Designing a nanobody against a DjlA N-terminal domain-containing protein

The target is a co-chaperone DjlA N-terminal domain-containing protein from Bacteroidota.

Target sequence: MQTKQTAHPLDKLLDTQQKKLAFFQNLILVAAADGRLDKDEGDFLVQIGQRLGLSYDDVRPIADNLSVLSFVVAADGLQRTLELQTLVQMMLQDGQIDPREYGLCLEYANRVGYNKQILDDMVTQLAGGAPDAGRNPPTVS

Starting nanobody, numbered sequentially along the chain: QVQLVESGGGLVQPGRSLRLSCAASGYPILFHTAAWYRQAPGKQRELVASIDFLGRTNYADSVKGRFTISRDNGKNTVYLQMNSLKPEDTAVYYCNVPDGEYWGQGTQVTVSS

Predicted structure:
């Protein structure tokens, strides 16, 4: 139950392999900006790559060439917002906020010109005021 | 399910070389630090070499210049090239990815005349 079951904003936003790879490249650059990834950050990247339908062979050249790749902010403000919303939706999918995944979303938001308040508002909207969102108050400082 | 399978160990004479391999399945190593540890009988397990996702390496002093860790992300595999082997290198060698999370079952390296 997983082929074409989703008409997500992600699927409409990222309609070519090249767009998916460009988005994922930006994400890796943000996640690895200090030259390190902890296990939870690495696992999150794998999950996002799988959601985008990217194979290891698709992603490996990005990781292998990271030092010469650049972050490119999408010119379309709607695309930037939908990209961040996609990350937030992935972070929220199991009903818990992992601090390391939140940290990744925050760094991405900053790099595309948003801030913590905008990110937190988006988290609240996408969580729908769920009891789990209230159960895990933001402890990431 | 996650599996790390070491291979390449064996009995060799001092001064010879061995190449250990660690093939990971069920867990992508691309964004993670991989390491080789060893444990001689009656001793604690010790770090031998590590390599992060950017290819930066670290080595125990006792193996610097003789051992080389490498990775092939396309094969999801980590290697340890061991040159100029000494009897003191005799141990069970274990692969680890990441940070103590997953371990292989180990491969015996014995350096003896």
């Amino acid at each position: 139950m997983q082929t074409k079951q989703t008409a997500h904003p992600l699927d409409k936003l990222l309609d070519t392999q090249q767009k998916k790879l460009a988005f994922f490249q930006n994400l890796i650059l943000v996640a690895a900006a200090d030259g390190r990834l902890d296990k939870d950050e690495g696992d999150f990247l794998v999950q996002i790559g799988q959601r985008l339908g990217l194979s290891y062979d698709d992603v490996r050249p990005i990781a292998d060439n990271l030092s010469v790749l650049s972050f490119v902010v999408a010119a379309d403000g709607l695309q930037r917002t939908l990209e961040l919303q996609t990350l937030v939706q992935m972070m929220l999918q199991d009903g818990q906020i992992d601090p390391r995944e939140y940290g990744l979303c925050l760094e991405y938001a900053n790099r595309v010109g948003y801030n913590k308040q905008i990110l937190d508002d988006m988290v609240t909207q996408l969580a729908g005021g769920a009891p789990d969102a209230g159960r895990n108050p933001p402890t990431v400082s | 399910q996650v599996q790390l399978v070491e291979s390449g160990g064996g009995l060799v004479q001092p001064g010879r070389s061995l190449r250990l391999s660690c093939a990971a399945s069920g867990y992508p190593i691309l964004f993670h630090t991989a390491a080789w540890y060893r444990q001689a009988p009656g001793k604690q397990r010790e770090l031998v070499a590590s390599i992060d996702f950017l290819g930066r390496t670290n080595y125990a002093d006792s193996v610097k210049g003789r051992f080389t860790i490498s990775r092939d992300n396309g094969k999801n595999t980590v290697y340890l090239q061991m040159n100029s082997l000494k009897p003191e290198d005799t141990a069970v060698y274990y692969c680890n990815v990441p940070d103590g999370e997953y371990w292989g079952q180990g491969t015996q390296v014995t350096v003896s005349s």

All structures and changes in binding described here were computed, and none was measured.

1. The first mutant combined Tyr27Ile, Leu30Arg and Phe31Met in the binder's CDR1 with Phe53Pro in CDR2. Tyr27 had hydrogen-bonded to target Asp43, and Leu30 had grazed Val59, Arg60 and Ala63. Phe31 had sat among the target's Phe24, Ile28, Leu37, Leu45 and Val59, and Phe53 against its Ala32, Leu37 and Leu66. The mutant ranked far below the starting design, which stayed the reference. It could not be placed reliably on the target. Losing aromatic rings from hydrophobic sites probably mattered, though no single replacement can be blamed.

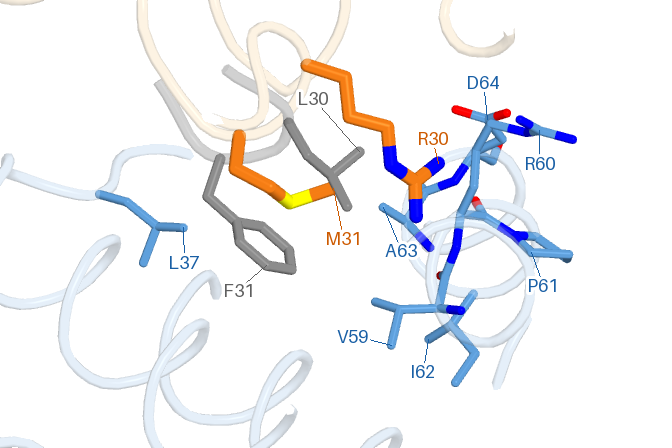
Phe31Met and Leu30Arg, laid onto the earlier pose near target Leu37, Val59 and Arg60, with old side chains gray, new ones orange and target residues blue. These views use one predicted model apiece and draw its polar contacts as dashes; the text goes by what most predictions agree on, which may be fewer bonds.

2. Tyr27Ile was tried alone, removing the hydrogen bond to target Asp43. Computed binding went down, and no dependable pose emerged. Isoleucine has neither tyrosine's reach nor its hydroxyl, and either might have been missed.

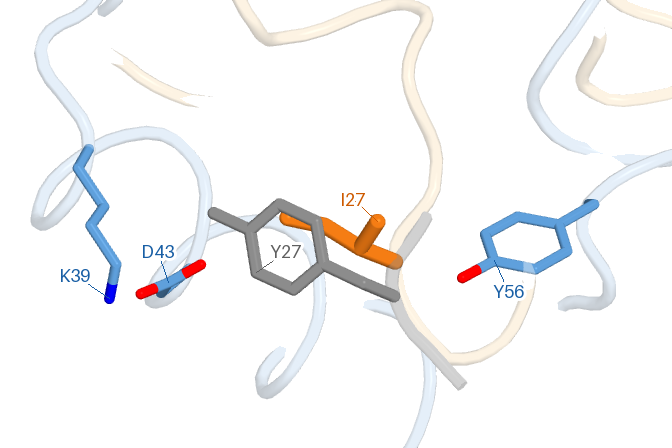
Tyr27Ile, laid onto the earlier pose near target Lys39, Asp43 and Tyr56.

3. Next came Phe31Leu, Arg56Trp, Glu101Asp and Tyr102Arg. Phe31 had filled the target's hydrophobic pocket, and Arg56 in CDR2 had hydrogen-bonded to the backbone of target Gly35. In CDR3, Glu101 had touched target Lys39, while Tyr102 had no lasting contact. The set was predicted to be very damaging, and the pose became uncertain. Leucine may have underfilled the pocket, but the other replacements could also have contributed.

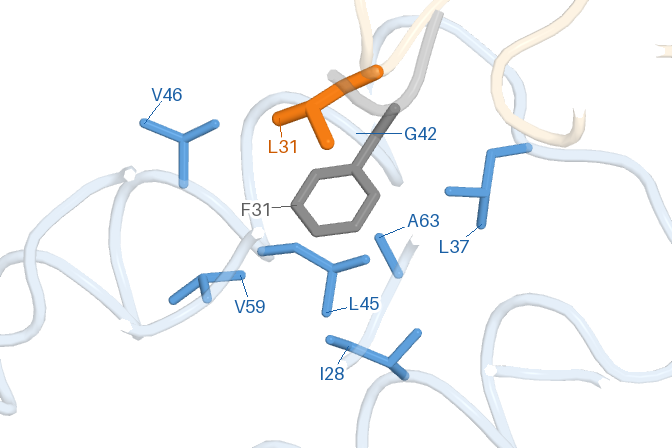
Phe31Leu, laid onto the earlier pose among target Ile28, Leu37, Leu45 and Val59.

4. This mutant carried Pro28Leu and His32Tyr in CDR1, Gly55Arg in CDR2 and Pro98Ala in CDR3. Pro28 had rested against target Val46 and Tyr56, His32 against Lys39 and Gly42, and Pro98 against Lys39. Gly55 had made no steady contact. The mutant ranked higher and became the reference, with all four replacements carried forward. Tyr32 kept the histidine's contacts and added hydrogen bonds to target Asp43, including its backbone, while Arg55 formed a salt bridge with Asp64. Leu28 touched Val46, Ala98 stayed against Lys39, and the binder's framework Asn76 reached target Tyr56. The new polar pairings plausibly helped, although this mutant could not apportion the credit.

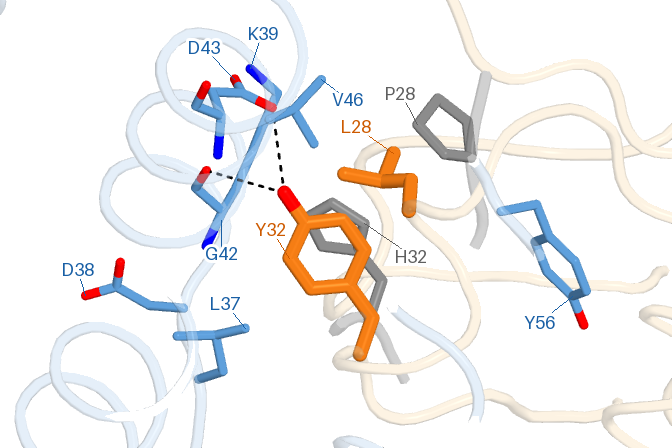
His32Tyr and Pro28Leu near target Lys39, Gly42, Asp43, Val46 and Tyr56.

5. Tyr27Leu replaced a ring that now lay along target Val46, Gly49, Ser55 and Tyr56, with a hydrogen bond to the backbone of Gln50. Computed binding fell sharply. Leu27 made no steady contact, and the interface shifted. Binder Leu28, Phe53 and Leu54 gained contacts with target Tyr56, Ile28 and Ala32 respectively, but Leu30 and Asn73 lost Arg60, and Asn76 lost Tyr56. As with isoleucine, an aliphatic side chain seemed unable to anchor this end of CDR1.

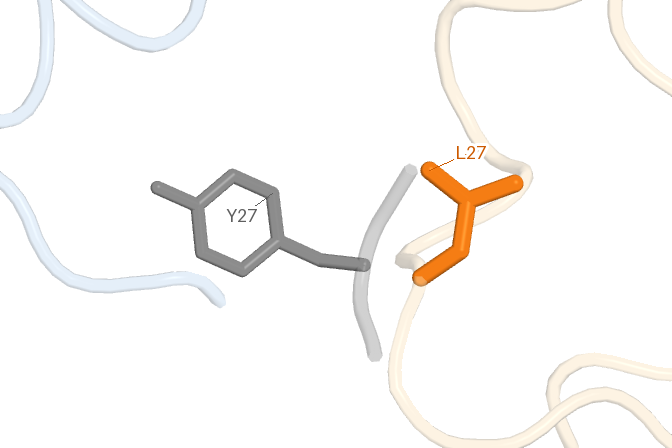
Tyr27Leu, with the old binder laid onto the new pose and no target residue near enough to be drawn.

6. Ala98Tyr put a large ring where alanine had touched target Lys39. The replacement was predicted to be harmful. Tyr98 kept that contact, reached Asp43 and hydrogen-bonded to it, so the contacts alone did not explain the loss. It may have crowded a site where binder Tyr32 already engaged Asp43.

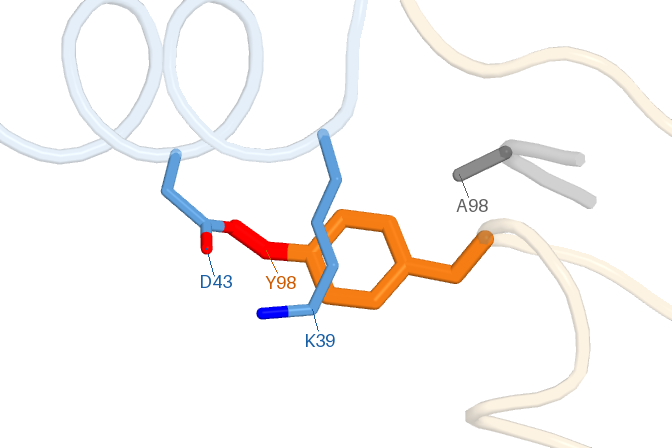
Ala98Tyr beside target Lys39 and Asp43.

7. Leu28Pro restored the original residue where leucine had touched target Val46. This mutant ranked much lower than the reference. Pro28 met Tyr56 instead of Val46, and binder Phe53 gained target Ile28 while Leu30 lost Arg60. Leucine therefore mattered in this background, perhaps because it reached the Val46 helix without proline's constraint on the loop backbone.

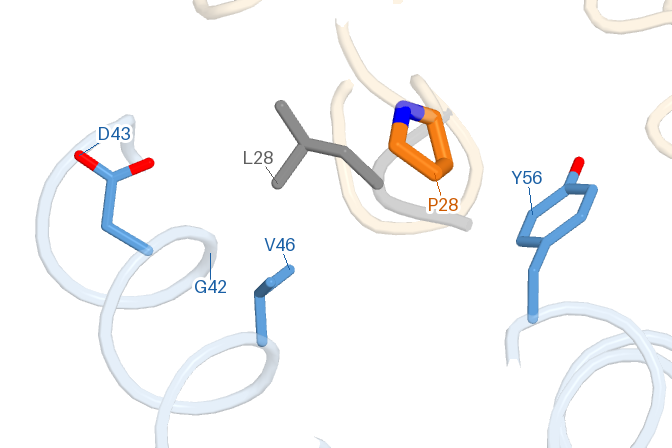
Leu28Pro near target Val46 and Tyr56.

8. Leu30Gln changed a side chain nestled against target Tyr56, Val59, Arg60 and Ala63. It was predicted to be severely damaging and left no trustworthy pose. That surface, including the aliphatic stem of Arg60, probably suited leucine better than a polar amide.

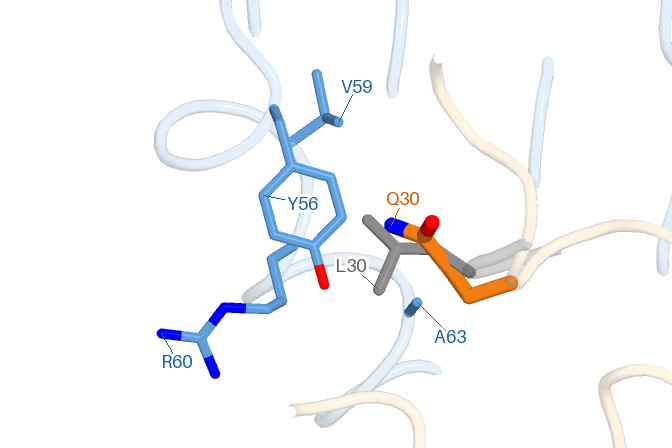
Leu30Gln beside target Tyr56, Val59, Arg60 and Ala63.

9. Phe31Gln replaced the ring held among target Phe24, Ile28, Leu37 and Val59. Computed binding dropped steeply, and the binder's position could not be settled. Glutamine would give up the ring's packing and put an amide where it had few hydrogen-bond partners, which likely explained the loss.

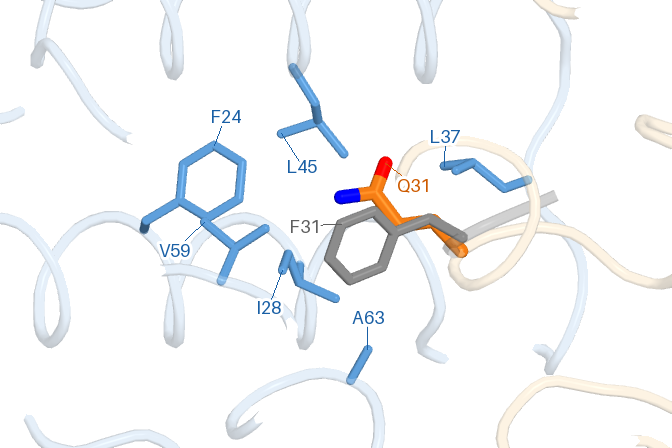
Phe31Gln among target Phe24, Ile28, Leu37, Leu45 and Val59.

10. Tyr27Pro again removed the tyrosine's contacts with target Val46, Gly49, Ser55 and Tyr56 and its bond to the Gln50 backbone. The mutant ranked far lower, with no reliable pose. Like isoleucine and leucine, proline offered no aromatic face or hydroxyl, and it may also have distorted the loop.

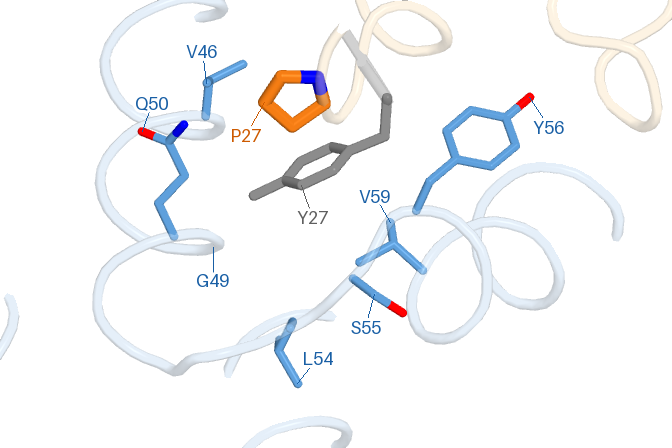
Tyr27Pro near target Val46, Gly49, Gln50, Ser55 and Tyr56.

11. Arg56Lys shortened a CDR2 side chain that had touched target Gly35 and hydrogen-bonded to its backbone. The replacement was predicted to be advantageous, and this mutant became the reference. Lys56 had no steady contact with the target, so the contacts did not account for the gain. The arginine's hydrogen bond was apparently dispensable.

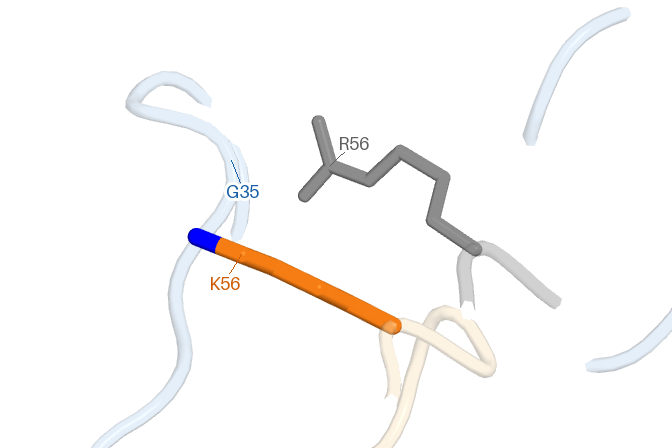
Arg56Lys near target Gly35.

12. Leu54Phe enlarged a CDR2 residue that had touched only target Gly35. Computed binding went up, and the replacement was kept in the new reference. Phe54 spread across Ala32, Gly35 and Arg36, where a target helix gives way to a loop. A flat ring probably covered these small residues and their exposed backbone better than leucine had. The gain came even though binder Glu101 now lay near the like-charged target Asp43.

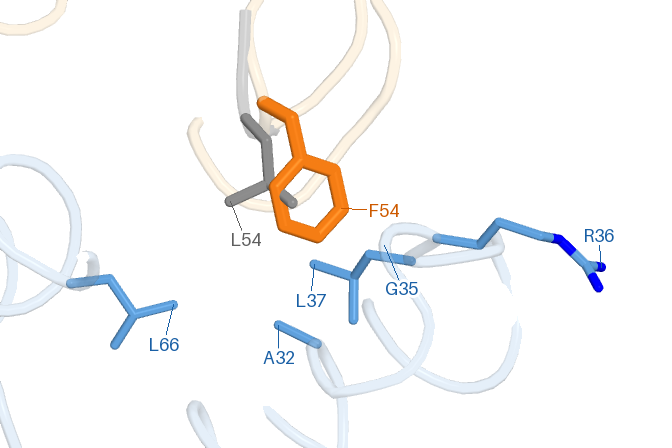
Leu54Phe near target Ala32, Gly35 and Arg36.

13. Three reversions, Leu28Pro, Phe54Leu and Arg55Gly, were combined with Asn58Thr. Leu28 had by now reached target Val46, Tyr56 and Val59, and Phe54 had covered Ala32, Gly35 and Arg36. Arg55 had only brushed Asp64, and Asn58 had no regular partner. The combination was predicted to be very harmful and gave no dependable pose. This agreed with the separate comparisons at positions 28 and 54, but revealed little about 55 or 58.

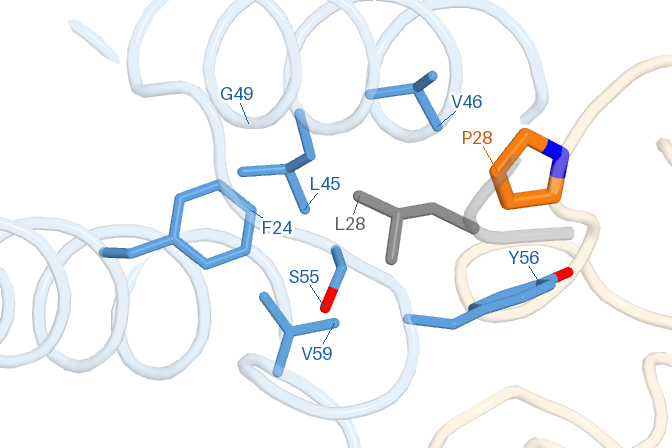
Leu28Pro near target Val46, Tyr56 and Val59.

14. Leu28Lys, Leu30Ile, Phe31Tyr and Tyr32Leu rewrote much of CDR1. Leu28 had touched target Val46, Tyr56 and Val59, Leu30 had touched Tyr56, Arg60 and Ala63, and Phe31 had occupied the pocket. Tyr32 had lain along target Lys39, Gly42, Asp43 and Val46, hydrogen-bonding to Asp43. The mutant ranked far below the reference and could not be positioned with confidence. A charge on a hydrophobic patch, a hydroxyl in the pocket and the lost bond to Asp43 were all possible causes.

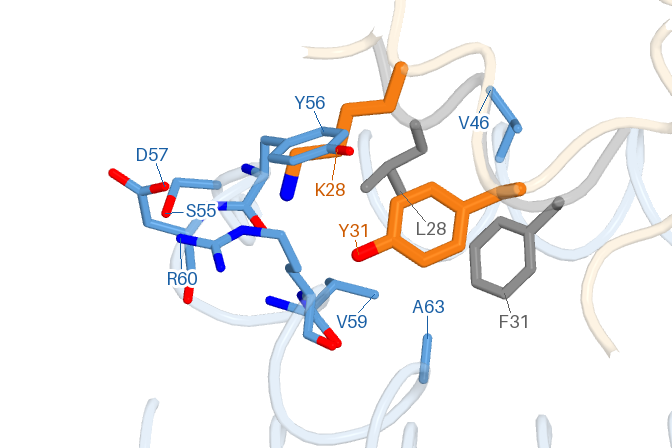
Phe31Tyr and Leu28Lys, laid onto the earlier pose near target Val46, Tyr56, Val59 and Ala63.

15. Tyr32Arg put a positive charge in place of the ring that ran from target Lys39 to Val46 and hydrogen-bonded to Asp43. Computed binding went down a long way. Arg32 formed a salt bridge with Asp43 and still touched Lys39 and Gly42, but it lost Val46 and brought its charge close to that of Lys39. Binder Leu28 also lost target Tyr56 and Val59, which Tyr27 took up while leaving Leu54 of the target. Repulsion and rearranged packing probably outweighed the salt bridge.

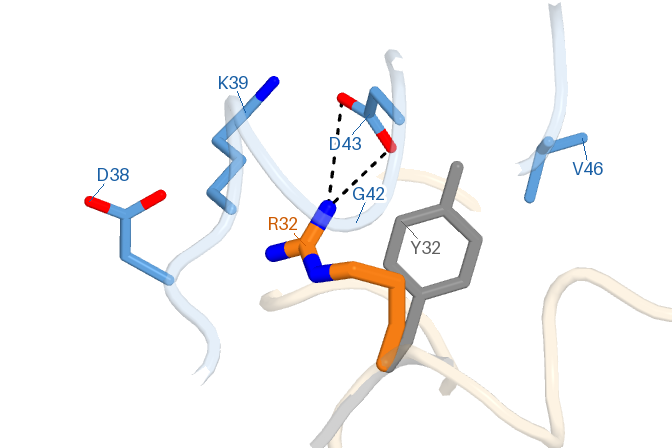
Tyr32Arg near target Lys39, Gly42, Asp43 and Val46.

16. Phe54Asp exchanged the ring over target Ala32, Gly35 and Arg36 for a small acid. The prediction was that this was strongly damaging. Asp54 made no lasting contact, even with Arg36. In CDR1, Tyr27 moved toward target Ser55 and Tyr56, losing target Leu54 and the Gln50 backbone bond, and Leu28 lost Tyr56. With phenylalanine ahead of leucine and aspartate far behind phenylalanine, this site seemed to reward broad nonpolar coverage.

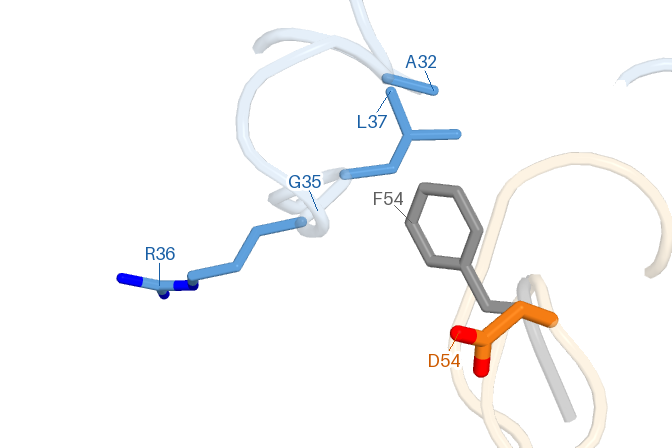
Phe54Asp near target Ala32, Gly35 and Arg36.

17. Tyr32Val put a short, branched residue where tyrosine had met target Lys39, Gly42, Asp43 and Val46. The mutant ranked much lower, and its pose was uncertain. Valine could not hydrogen-bond to Asp43 through its side chain and was probably too short to span this stretch of helix.

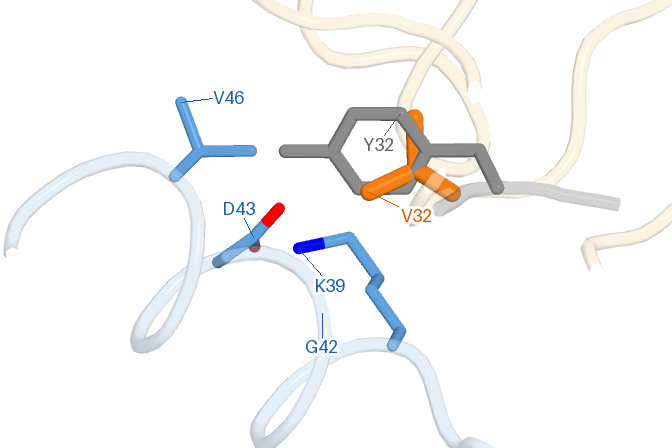
Tyr32Val near target Lys39, Gly42, Asp43 and Val46.

The best design was mutant 12, carrying Pro28Leu, His32Tyr, Leu54Phe, Gly55Arg, Arg56Lys and Pro98Ala. It ranked far higher than the starting nanobody, and its interface was predicted with confidence.

Final sequence: QVQLVESGGGLVQPGRSLRLSCAASGYLILFYTAAWYRQAPGKQRELVASIDFFRKTNYADSVKGRFTISRDNGKNTVYLQMNSLKPEDTAVYYCNVADGEYWGQGTQVTVSS

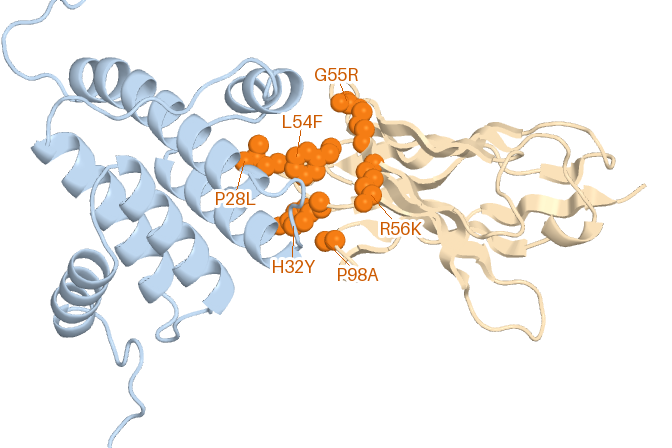
The final complex, with the target pale blue, the binder pale orange and side chains that differ from the start shown as orange spheres.

The predictions favored a binder that gripped this target mainly through aromatic and aliphatic residues in CDR1. Phe31 filled the pocket formed by target Phe24, Ile28, Leu37, Leu45 and Val59, and the leucines at 28 and 30 covered the surface around Val46, Tyr56, Val59 and Ala63. Tyrosine suited both flanks, where a ring could pack and also hydrogen-bond: Tyr27 to the target backbone at Gly49, Gln50 and Leu54, and Tyr32 to Asp43.

In CDR2, the predictions favored phenylalanine at 54 over the target's Ala32 to Arg36 corner, and lysine rather than arginine at 56. Binder Phe53 covered target Leu37, Ala63 and Leu66, though it was never varied alone. Framework Asn73 and Asn76 added contacts along the target's Tyr56 helix, while Glu101 formed a salt bridge with its Lys39. Nearby, alanine at binder position 98 fared better than tyrosine.

The replacements to avoid, by these predictions, were aliphatic residues or proline at 27, proline at 28, glutamine at 30 or 31, arginine or valine at 32, and aspartate at 54. An added hydrogen bond or salt bridge to target Asp43 was not enough by itself to raise computed binding.